User: A helix tyrosine sits amid the site that this nanobody faces on a DRBM domain-containing protein from Mycenaceae. How does the binder meet it?

Target: MASSVTRMNNYLQSKGQAHLLSWSESSSGPSNQIAWTIQCKVDGDVLGTGVADTKASAREAAASQALQTLGL

Starting binder: QVQLVESGGGLVQAGGSLRLSCAASGRTYFIQEMGWFRQAPGKEREFVAAIKWLDGSTYYADSVKGRFTISRDNAKNTVYLQMNSLKPEDTAVYYCAAPIGHIDIRSSEAKNYWGQGTQVTVSS

Here is the predicted structure of the unmutated complex.
């Protein structure tokens, strides 16, 4: 099963729009409890936001939400 | 938002062919299905054909199966309707449509973006 990040890339590639995909990343919290917040954006529109203790998990969560926003 | 612009309509003799185009612009990353409806004078708008963007699945009204083919050009966000073996009964204004949200384009509850329509007239 492809990751949500991969599925987002594949979807936008199918529409010729892969170049519109971008991500924002920020972290917060004390050093022993860092929370990563990542936004999945298409053409500047935030389509999903993920929060997790690693960048990879936050990115996957953001992509998963973006897929849901697009109805995929 | 999304704008849909049709082209390719015209007058053709029965048995002839026409190819309609519909170009989408705007926030097209939300579009996952595009299709065609038609409306003849005095009749309700009826479904003709649709294509789902992700897997390329196509759907046709029974009255056009085997004669019409829907296709897409991903890079141009454009769908085409190739209409062959045209009959006078195919005379109508043809509208391009794309559903708003996740509702199937054929659903009576679908809210669609609509083009302005293009006239197709098939003479005997």
């Amino acid at each position: 099963m492809a990751s949500s990040v991969t599925r987002m890339n594949n979807y936008l590639q199918s529409k010729g729009q892969a170049h519109l995909l971008s991500w924002s990343e920020s972290s917060s919290g004390p050093s022993n409890q860092i929370a990563w917040t990542i936004q999945c954006k298409v053409d500047g529109d935030v389509l999903g936001t993920g929060v997790a203790d690693t960048k990879a998990s936050a990115r996957e969560a953001a992509a998963s939400q973006a897929l849901q926003t697009l109805g995929l | 938002q999304v704008q849909l612009v049709e082209s390719g309509g015209g007058l053709v003799q029965a048995g002839g062919s026409l190819r309609l185009s519909c170009a989408a612009s705007g926030r097209t990353y939300f579009i996952q299905e595009m299709g065609w409806f038609r409306q003849a004078p005095g009749k309700e708008r009826e479904f003709v054909a649709a294509i789902k963007w992700l897997d390329g699945s196509t759907y046709y009204a029974d009255s056009v199966k085997g004669r019409f083919t829907i296709s897409r050009d991903n890079a141009k966000n454009t769908v085409y309707l190739q209409m062959n073996s045209l009959k006078p009964e195919d005379t109508a204004v043809y509208y391009c449509a794309a559903p708003i949200g996740h509702i199937d384009i054929r659903s009576s509850e679908a809210k669609n973006y609509w083009g302005q329509g293009t006239q197709v007239t098939v003479s005997s």

Expert: All structures and binding outcomes here are computed, not measured. With each chain numbered sequentially, that residue is target Tyr11, which contacts the binder's CDR1 and CDR2. CDR1 also reaches target Lys15, Gln17, Val42, Asp45 and Leu70, while CDR3 lies against target Leu70 and Gly71.

User: I'm thinking about Arg27→Pro, Thr28→Arg, Tyr29→Trp and Phe30→Tyr in the binder's CDR1. Worth it?

Expert: Probably not; binding is predicted to fall sharply, with no reliable pose. Proline cannot keep Arg27's salt bridge to target Asp45, and tryptophan may be too bulky for Tyr29's place against target Val42. No single change can be blamed.

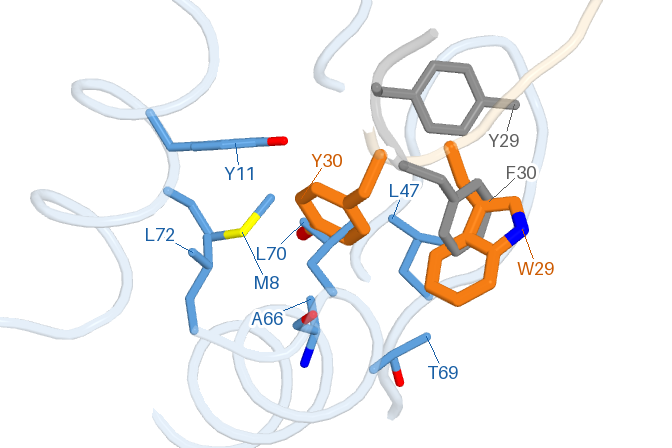
Tyr29→Trp and Phe30→Tyr overlaid on the parent pose near target Tyr11, Leu47 and Leu70, with old side chains gray, new ones orange and target residues blue. Throughout, dashed lines are the polar contacts of just the one model drawn; the description keeps to bonds found in a majority of the models.

User: How do Tyr29→Ala and, in CDR2, Trp53→Tyr affect recognition of the target?

Expert: Predicted recognition suffers badly, and the mutant's placement is uncertain. Alanine removes a ring that packs on target Val42, Asp43 and Asp45, while tyrosine shrinks the one against target Ser14 and Lys15.

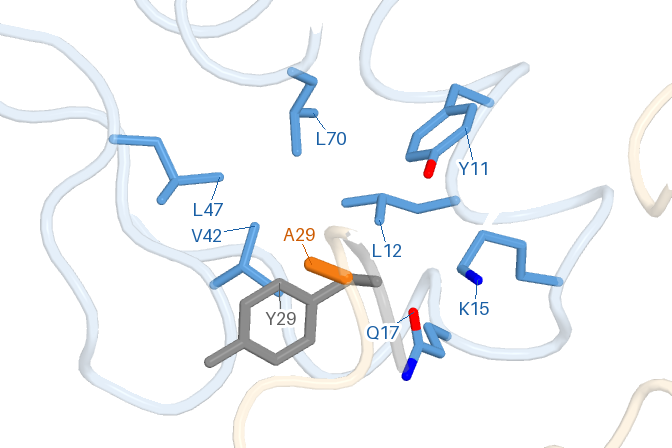
Tyr29→Ala with target Tyr11, Leu12 and Val42.

User: Does Ile31→Gln reduce binding?

Expert: Yes, it is predicted to, and no clear pose emerges. This CDR1 isoleucine hydrogen-bonds to target Tyr11 and Lys15 through its backbone, which glutamine shares, so the contacts don't explain the loss.

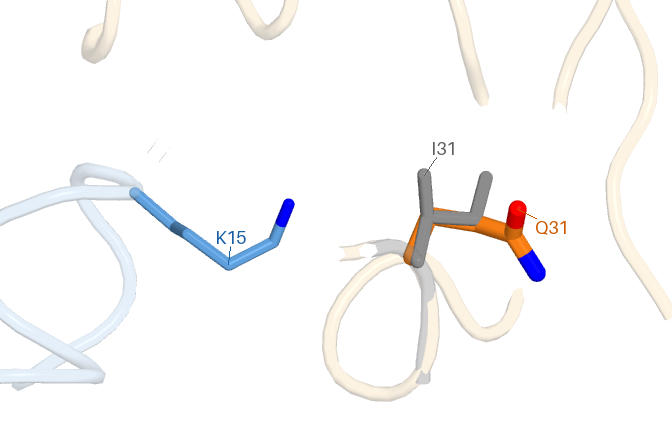
Ile31→Gln with target Lys15.

User: Determine whether binding rises after Arg27→Leu, Tyr29→Lys, Ile31→Phe and Leu54→Ile.

Expert: No, predicted binding falls steeply, without a dependable pose. The mutant gives up the charge paired with target Asp45 and the ring against target Val42, and reshapes the CDR2 residue touching target Tyr11. Any of these could contribute.

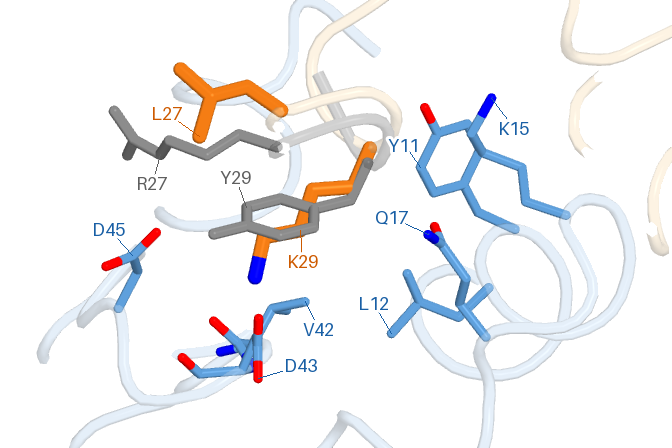
Tyr29→Lys and Arg27→Leu overlaid on the parent pose near target Tyr11, Val42 and Asp45.

User: Does the Arg27→Tyr, Tyr29→His mutant show enhanced affinity over the parent sequence?

Expert: No, expected affinity is greatly diminished, and the model cannot place it firmly. Tyrosine cannot form the salt bridge to target Asp45, and histidine's smaller, polar ring probably suits target Val42 less well.

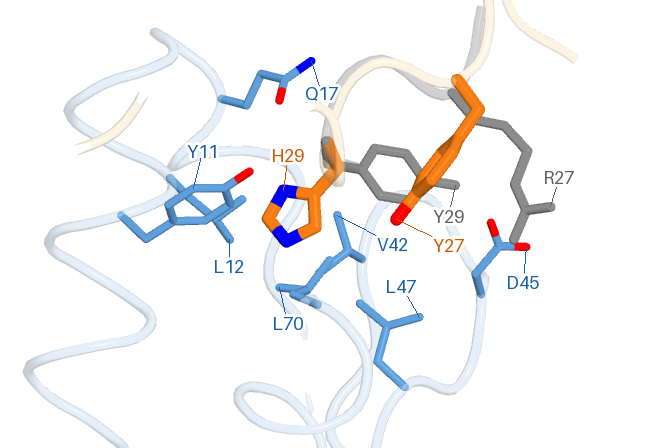
Tyr29→His and Arg27→Tyr overlaid on the parent pose near target Val42 and Asp45.

User: Give a verdict on Phe30→Ile with His102→Phe: tighter, looser or the same?

Expert: Looser, by prediction, with the pose unresolved. Binder Phe30 rests on target Leu70, and His102 in CDR3 hydrogen-bonds to the backbone of target Gly71. The changes remove the first residue's ring and the second's polar nitrogens.

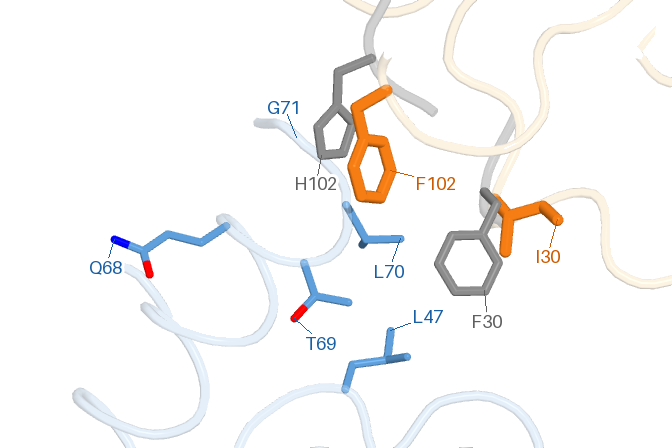
His102→Phe and Phe30→Ile with target Leu47, Leu70 and Gly71.

User: Are Arg27→Ser, Tyr29→Asn, Ile31→Val and Trp53→Leu worth making together?

Expert: Probably not; weaker binding is predicted, with no trustworthy pose. Shorter side chains plausibly give up the reach to target Asp45 and the aromatic packing on target Val42 and Lys15.

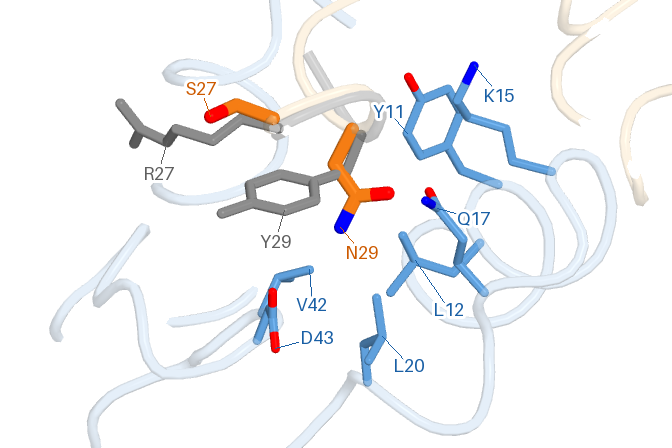
Tyr29→Asn and Arg27→Ser overlaid on the parent pose near target Tyr11, Val42 and Asp43.

User: Help me understand the effect of Thr28→Asp on recognition.

Expert: Modelled recognition suffers, and docking becomes uncertain. Binder Thr28 hydrogen-bonds to target Gln17 and, through its backbone, to target Lys15. A carboxylate may be a poor substitute for its neutral hydroxyl.

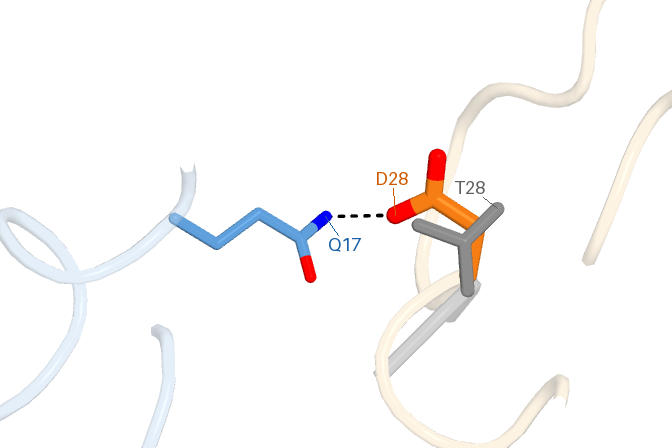
Thr28→Asp with target Gln17.

User: Does Phe30→Val reduce binding?

Expert: Yes, a reduction is predicted, and the pose is unsettled. Valine is hydrophobic too, but probably too short to cover target Leu70 as the ring does.

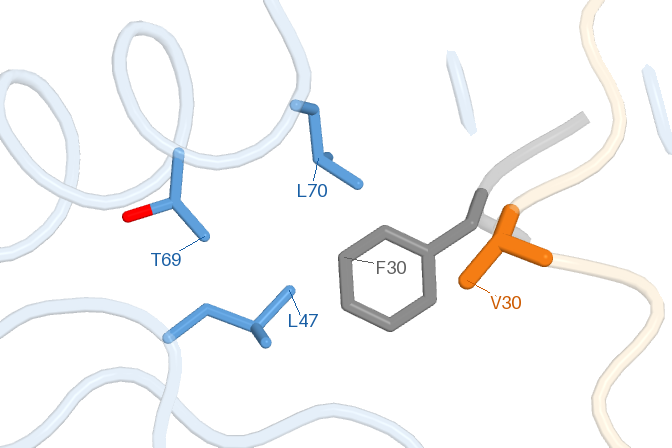
Phe30→Val with target Leu47, Thr69 and Leu70.

User: Does binding rise after Arg27→Lys?

Expert: Yes, it is predicted to rise, and this mutant becomes the parent sequence. Lysine keeps the salt bridge to target Asp45. Binder Gln32 gains a hydrogen bond to target Tyr11, while framework Asn74 stops packing on target Lys15, so the benefit may come from a small shift in seating.

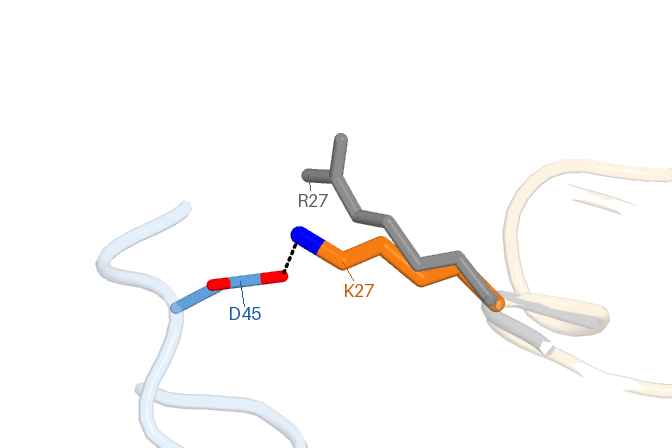
Arg27→Lys with target Asp45.

User: Do Tyr29→Phe and Phe30→Tyr enhance affinity over that parent sequence?

Expert: Yes, predicted affinity is enhanced, and both carry forward. In effect, a hydroxyl moves one position along. Phe29 loses the hydrogen bond to target Asp45 but still packs on target Val42 and Asp43, adding Leu47. Tyr30 takes over that bond and packs on target Leu47 as well as Leu70. The backbones of binder Gly26 and Phe29 now bond to target Gln17, and framework Asn77 to the backbone of target Lys15. Neither change is isolated, so the credit goes to the pair.

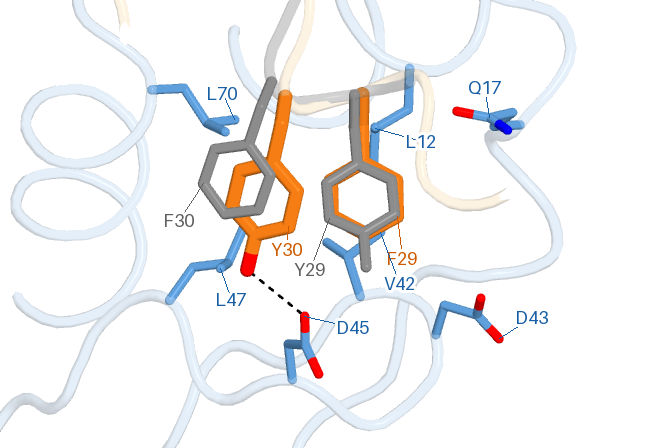
Tyr29→Phe and Phe30→Tyr with target Val42, Asp45, Leu47 and Leu70.

User: Tighter, looser or the same with Gly26→Ser and Phe29→Leu?

Expert: Much looser, the prediction says, with no convincing pose. Serine adds a side chain where the CDR1 backbone meets target Gln17, and leucine lacks the flat ring that fits against target Val42 and Leu47.

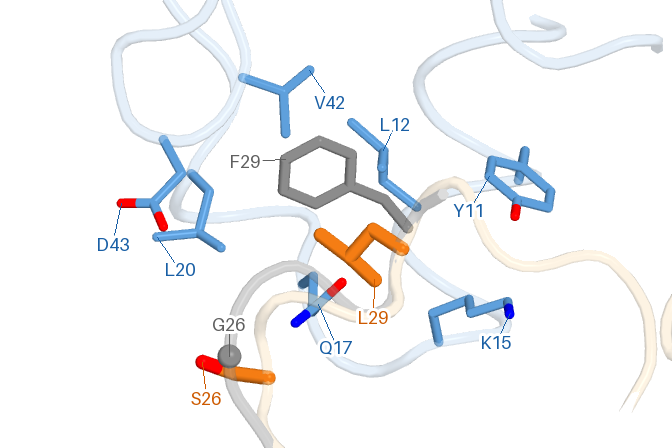
Phe29→Leu and Gly26→Ser overlaid on the parent pose near target Gln17, Leu20 and Val42.

User: I'm considering Gly26→His with Lys27→Tyr. Worth it?

Expert: Probably not; a large drop in binding is predicted, and placement is unreliable. The mutant removes the charge facing target Asp45 and adds bulk beside the backbone bond to target Gln17.

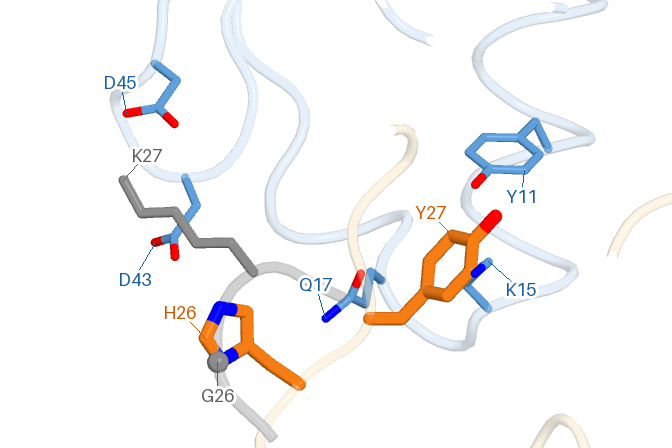
Lys27→Tyr and Gly26→His overlaid on the parent pose near target Gln17 and Asp45.

User: What does Gly26→Lys alone do to recognition?

Expert: Computed recognition suffers severely, leaving no well-defined pose. Glycine bonds to target Gln17 through its backbone. Since all three mutants replacing it fare poorly, the loop may need its small size or its freedom to bend.

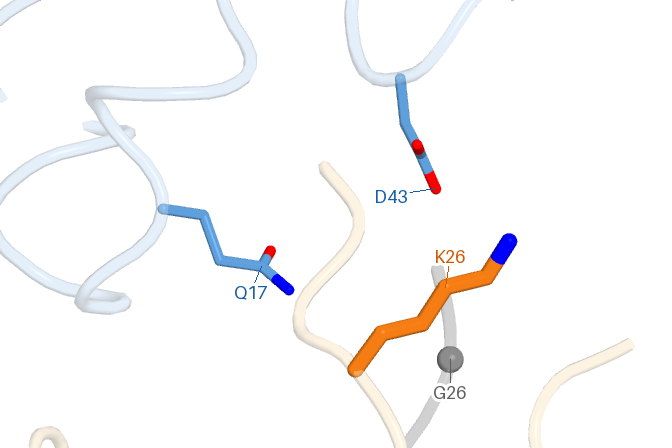
Gly26→Lys overlaid on the parent pose near target Gln17 and Asp43.

User: Do Thr28→Tyr and Trp53→Tyr reduce binding?

Expert: No, predicted binding holds about level, so the parent sequence stays. Tyr28 trades threonine's hydrogen bonds for one to the backbone of target Lys15, and packs on target Lys15 and Gln17. Tyr53 keeps tryptophan's packing on target Lys15, adds Tyr11 and Leu72, and hydrogen-bonds to target Ser14. Binder Asn77 loses its bond to target Lys15, so gains and losses may cancel.

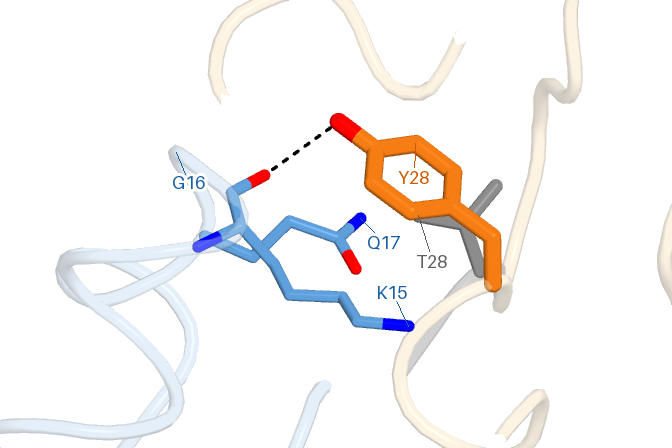
Thr28→Tyr with target Lys15, Gly16 and Gln17.

User: Determine whether binding rises after Thr28→Tyr with Phe29→Ile.

Expert: No, it is predicted to plunge, and no firm pose is found. Tyr28 is tolerated in the previous mutant, so suspicion falls on isoleucine, whose branched shape probably cannot replace the ring against target Val42, Asp43 and Leu47.

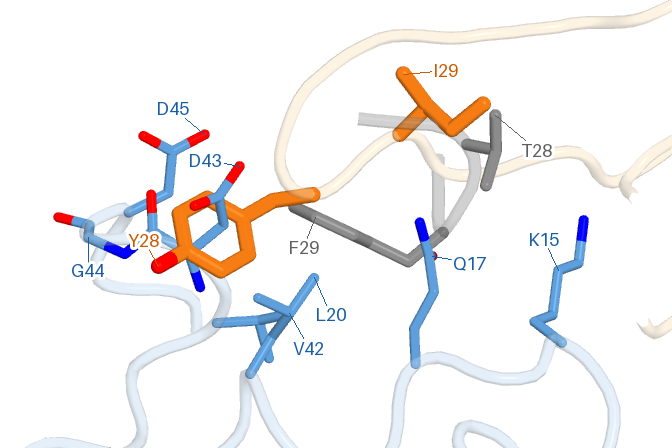
Phe29→Ile and Thr28→Tyr overlaid on the parent pose near target Gln17, Leu20 and Val42.

User: Does the Ile31→Val, His102→Leu mutant show enhanced affinity?

Expert: Yes, enhanced in the prediction, making it the new parent sequence. Val31 keeps the backbone bond to target Lys15, and Leu102 packs on target Gly71 as histidine does. Leucine may suit the nonpolar surface around target Leu70, but the unchanged contacts don't explain the gain.

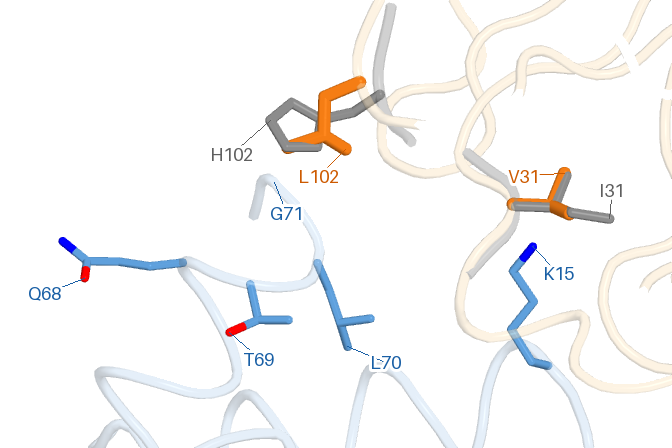
His102→Leu and Ile31→Val with target Lys15, Leu70 and Gly71.

User: What is the verdict on Trp53→Gln and Leu54→Val in CDR2, plus Gly101→Asp and Asn112→Leu in CDR3?

Expert: Tighter, as modelled, and all four are kept. CDR2's packing on target Lys15 and Leu72 fades to glancing contact, and neither CDR3 position touches the target steadily, before or after. Binder Phe29 gains packing on target Leu20, while binder residues 26, 28 and 31 lose backbone bonds to target Gln17 or Lys15. A smaller CDR2 may let the ring settle deeper, though no one change can be credited.

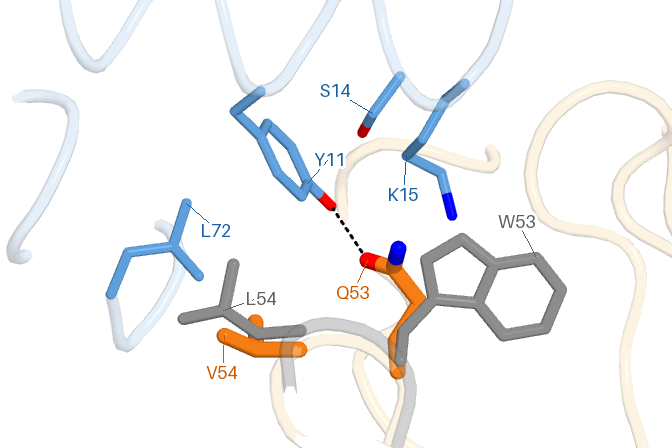
Trp53→Gln and Leu54→Val with target Tyr11, Ser14, Lys15 and Leu72.

User: Which design is best overall?

Expert: That last mutant, which has a confidently modelled interface and is predicted to bind far better than the start.

Final binder: QVQLVESGGGLVQAGGSLRLSCAASGKTFYVQEMGWFRQAPGKEREFVAAIKQVDGSTYYADSVKGRFTISRDNAKNTVYLQMNSLKPEDTAVYYCAAPIDLIDIRSSEAKLYWGQGTQVTVSS

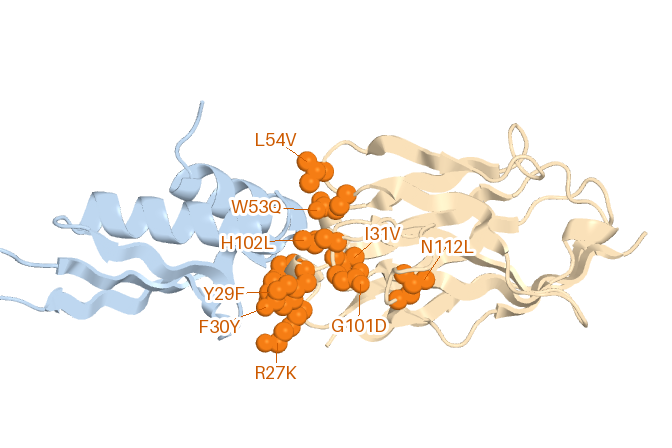
The whole final complex, with the target pale blue, the binder pale orange and side chains that differ from the start as orange spheres.

User: So what does this target want from a binder?

Expert: The predictions favor an interface carried by CDR1. They put phenylalanine at binder position 29, against target Leu20, Val42 and Asp43, and tyrosine at 30, covering target Leu47 and Leu70 while bonding to Asp45. Position 27 suits a positive charge facing target Asp45, with lysine ahead of arginine.

Around this core, binder Thr28 hydrogen-bonds to target Gln17, Gln32 to target Tyr11 and the Leu70 backbone, and framework Ala75 and Asn77 to target Ser14 and Lys15 respectively. Binder Leu102 adds nonpolar packing on target Leu70, and CDR2 seems to need little bulk.

The predictions argue against replacing binder Gly26, or placing aspartate at 28, a short branched side chain at 30 or glutamine at 31. Mutants lacking the positive charge at 27, or with anything but phenylalanine or tyrosine at 29, all fare poorly, although each carries other changes too.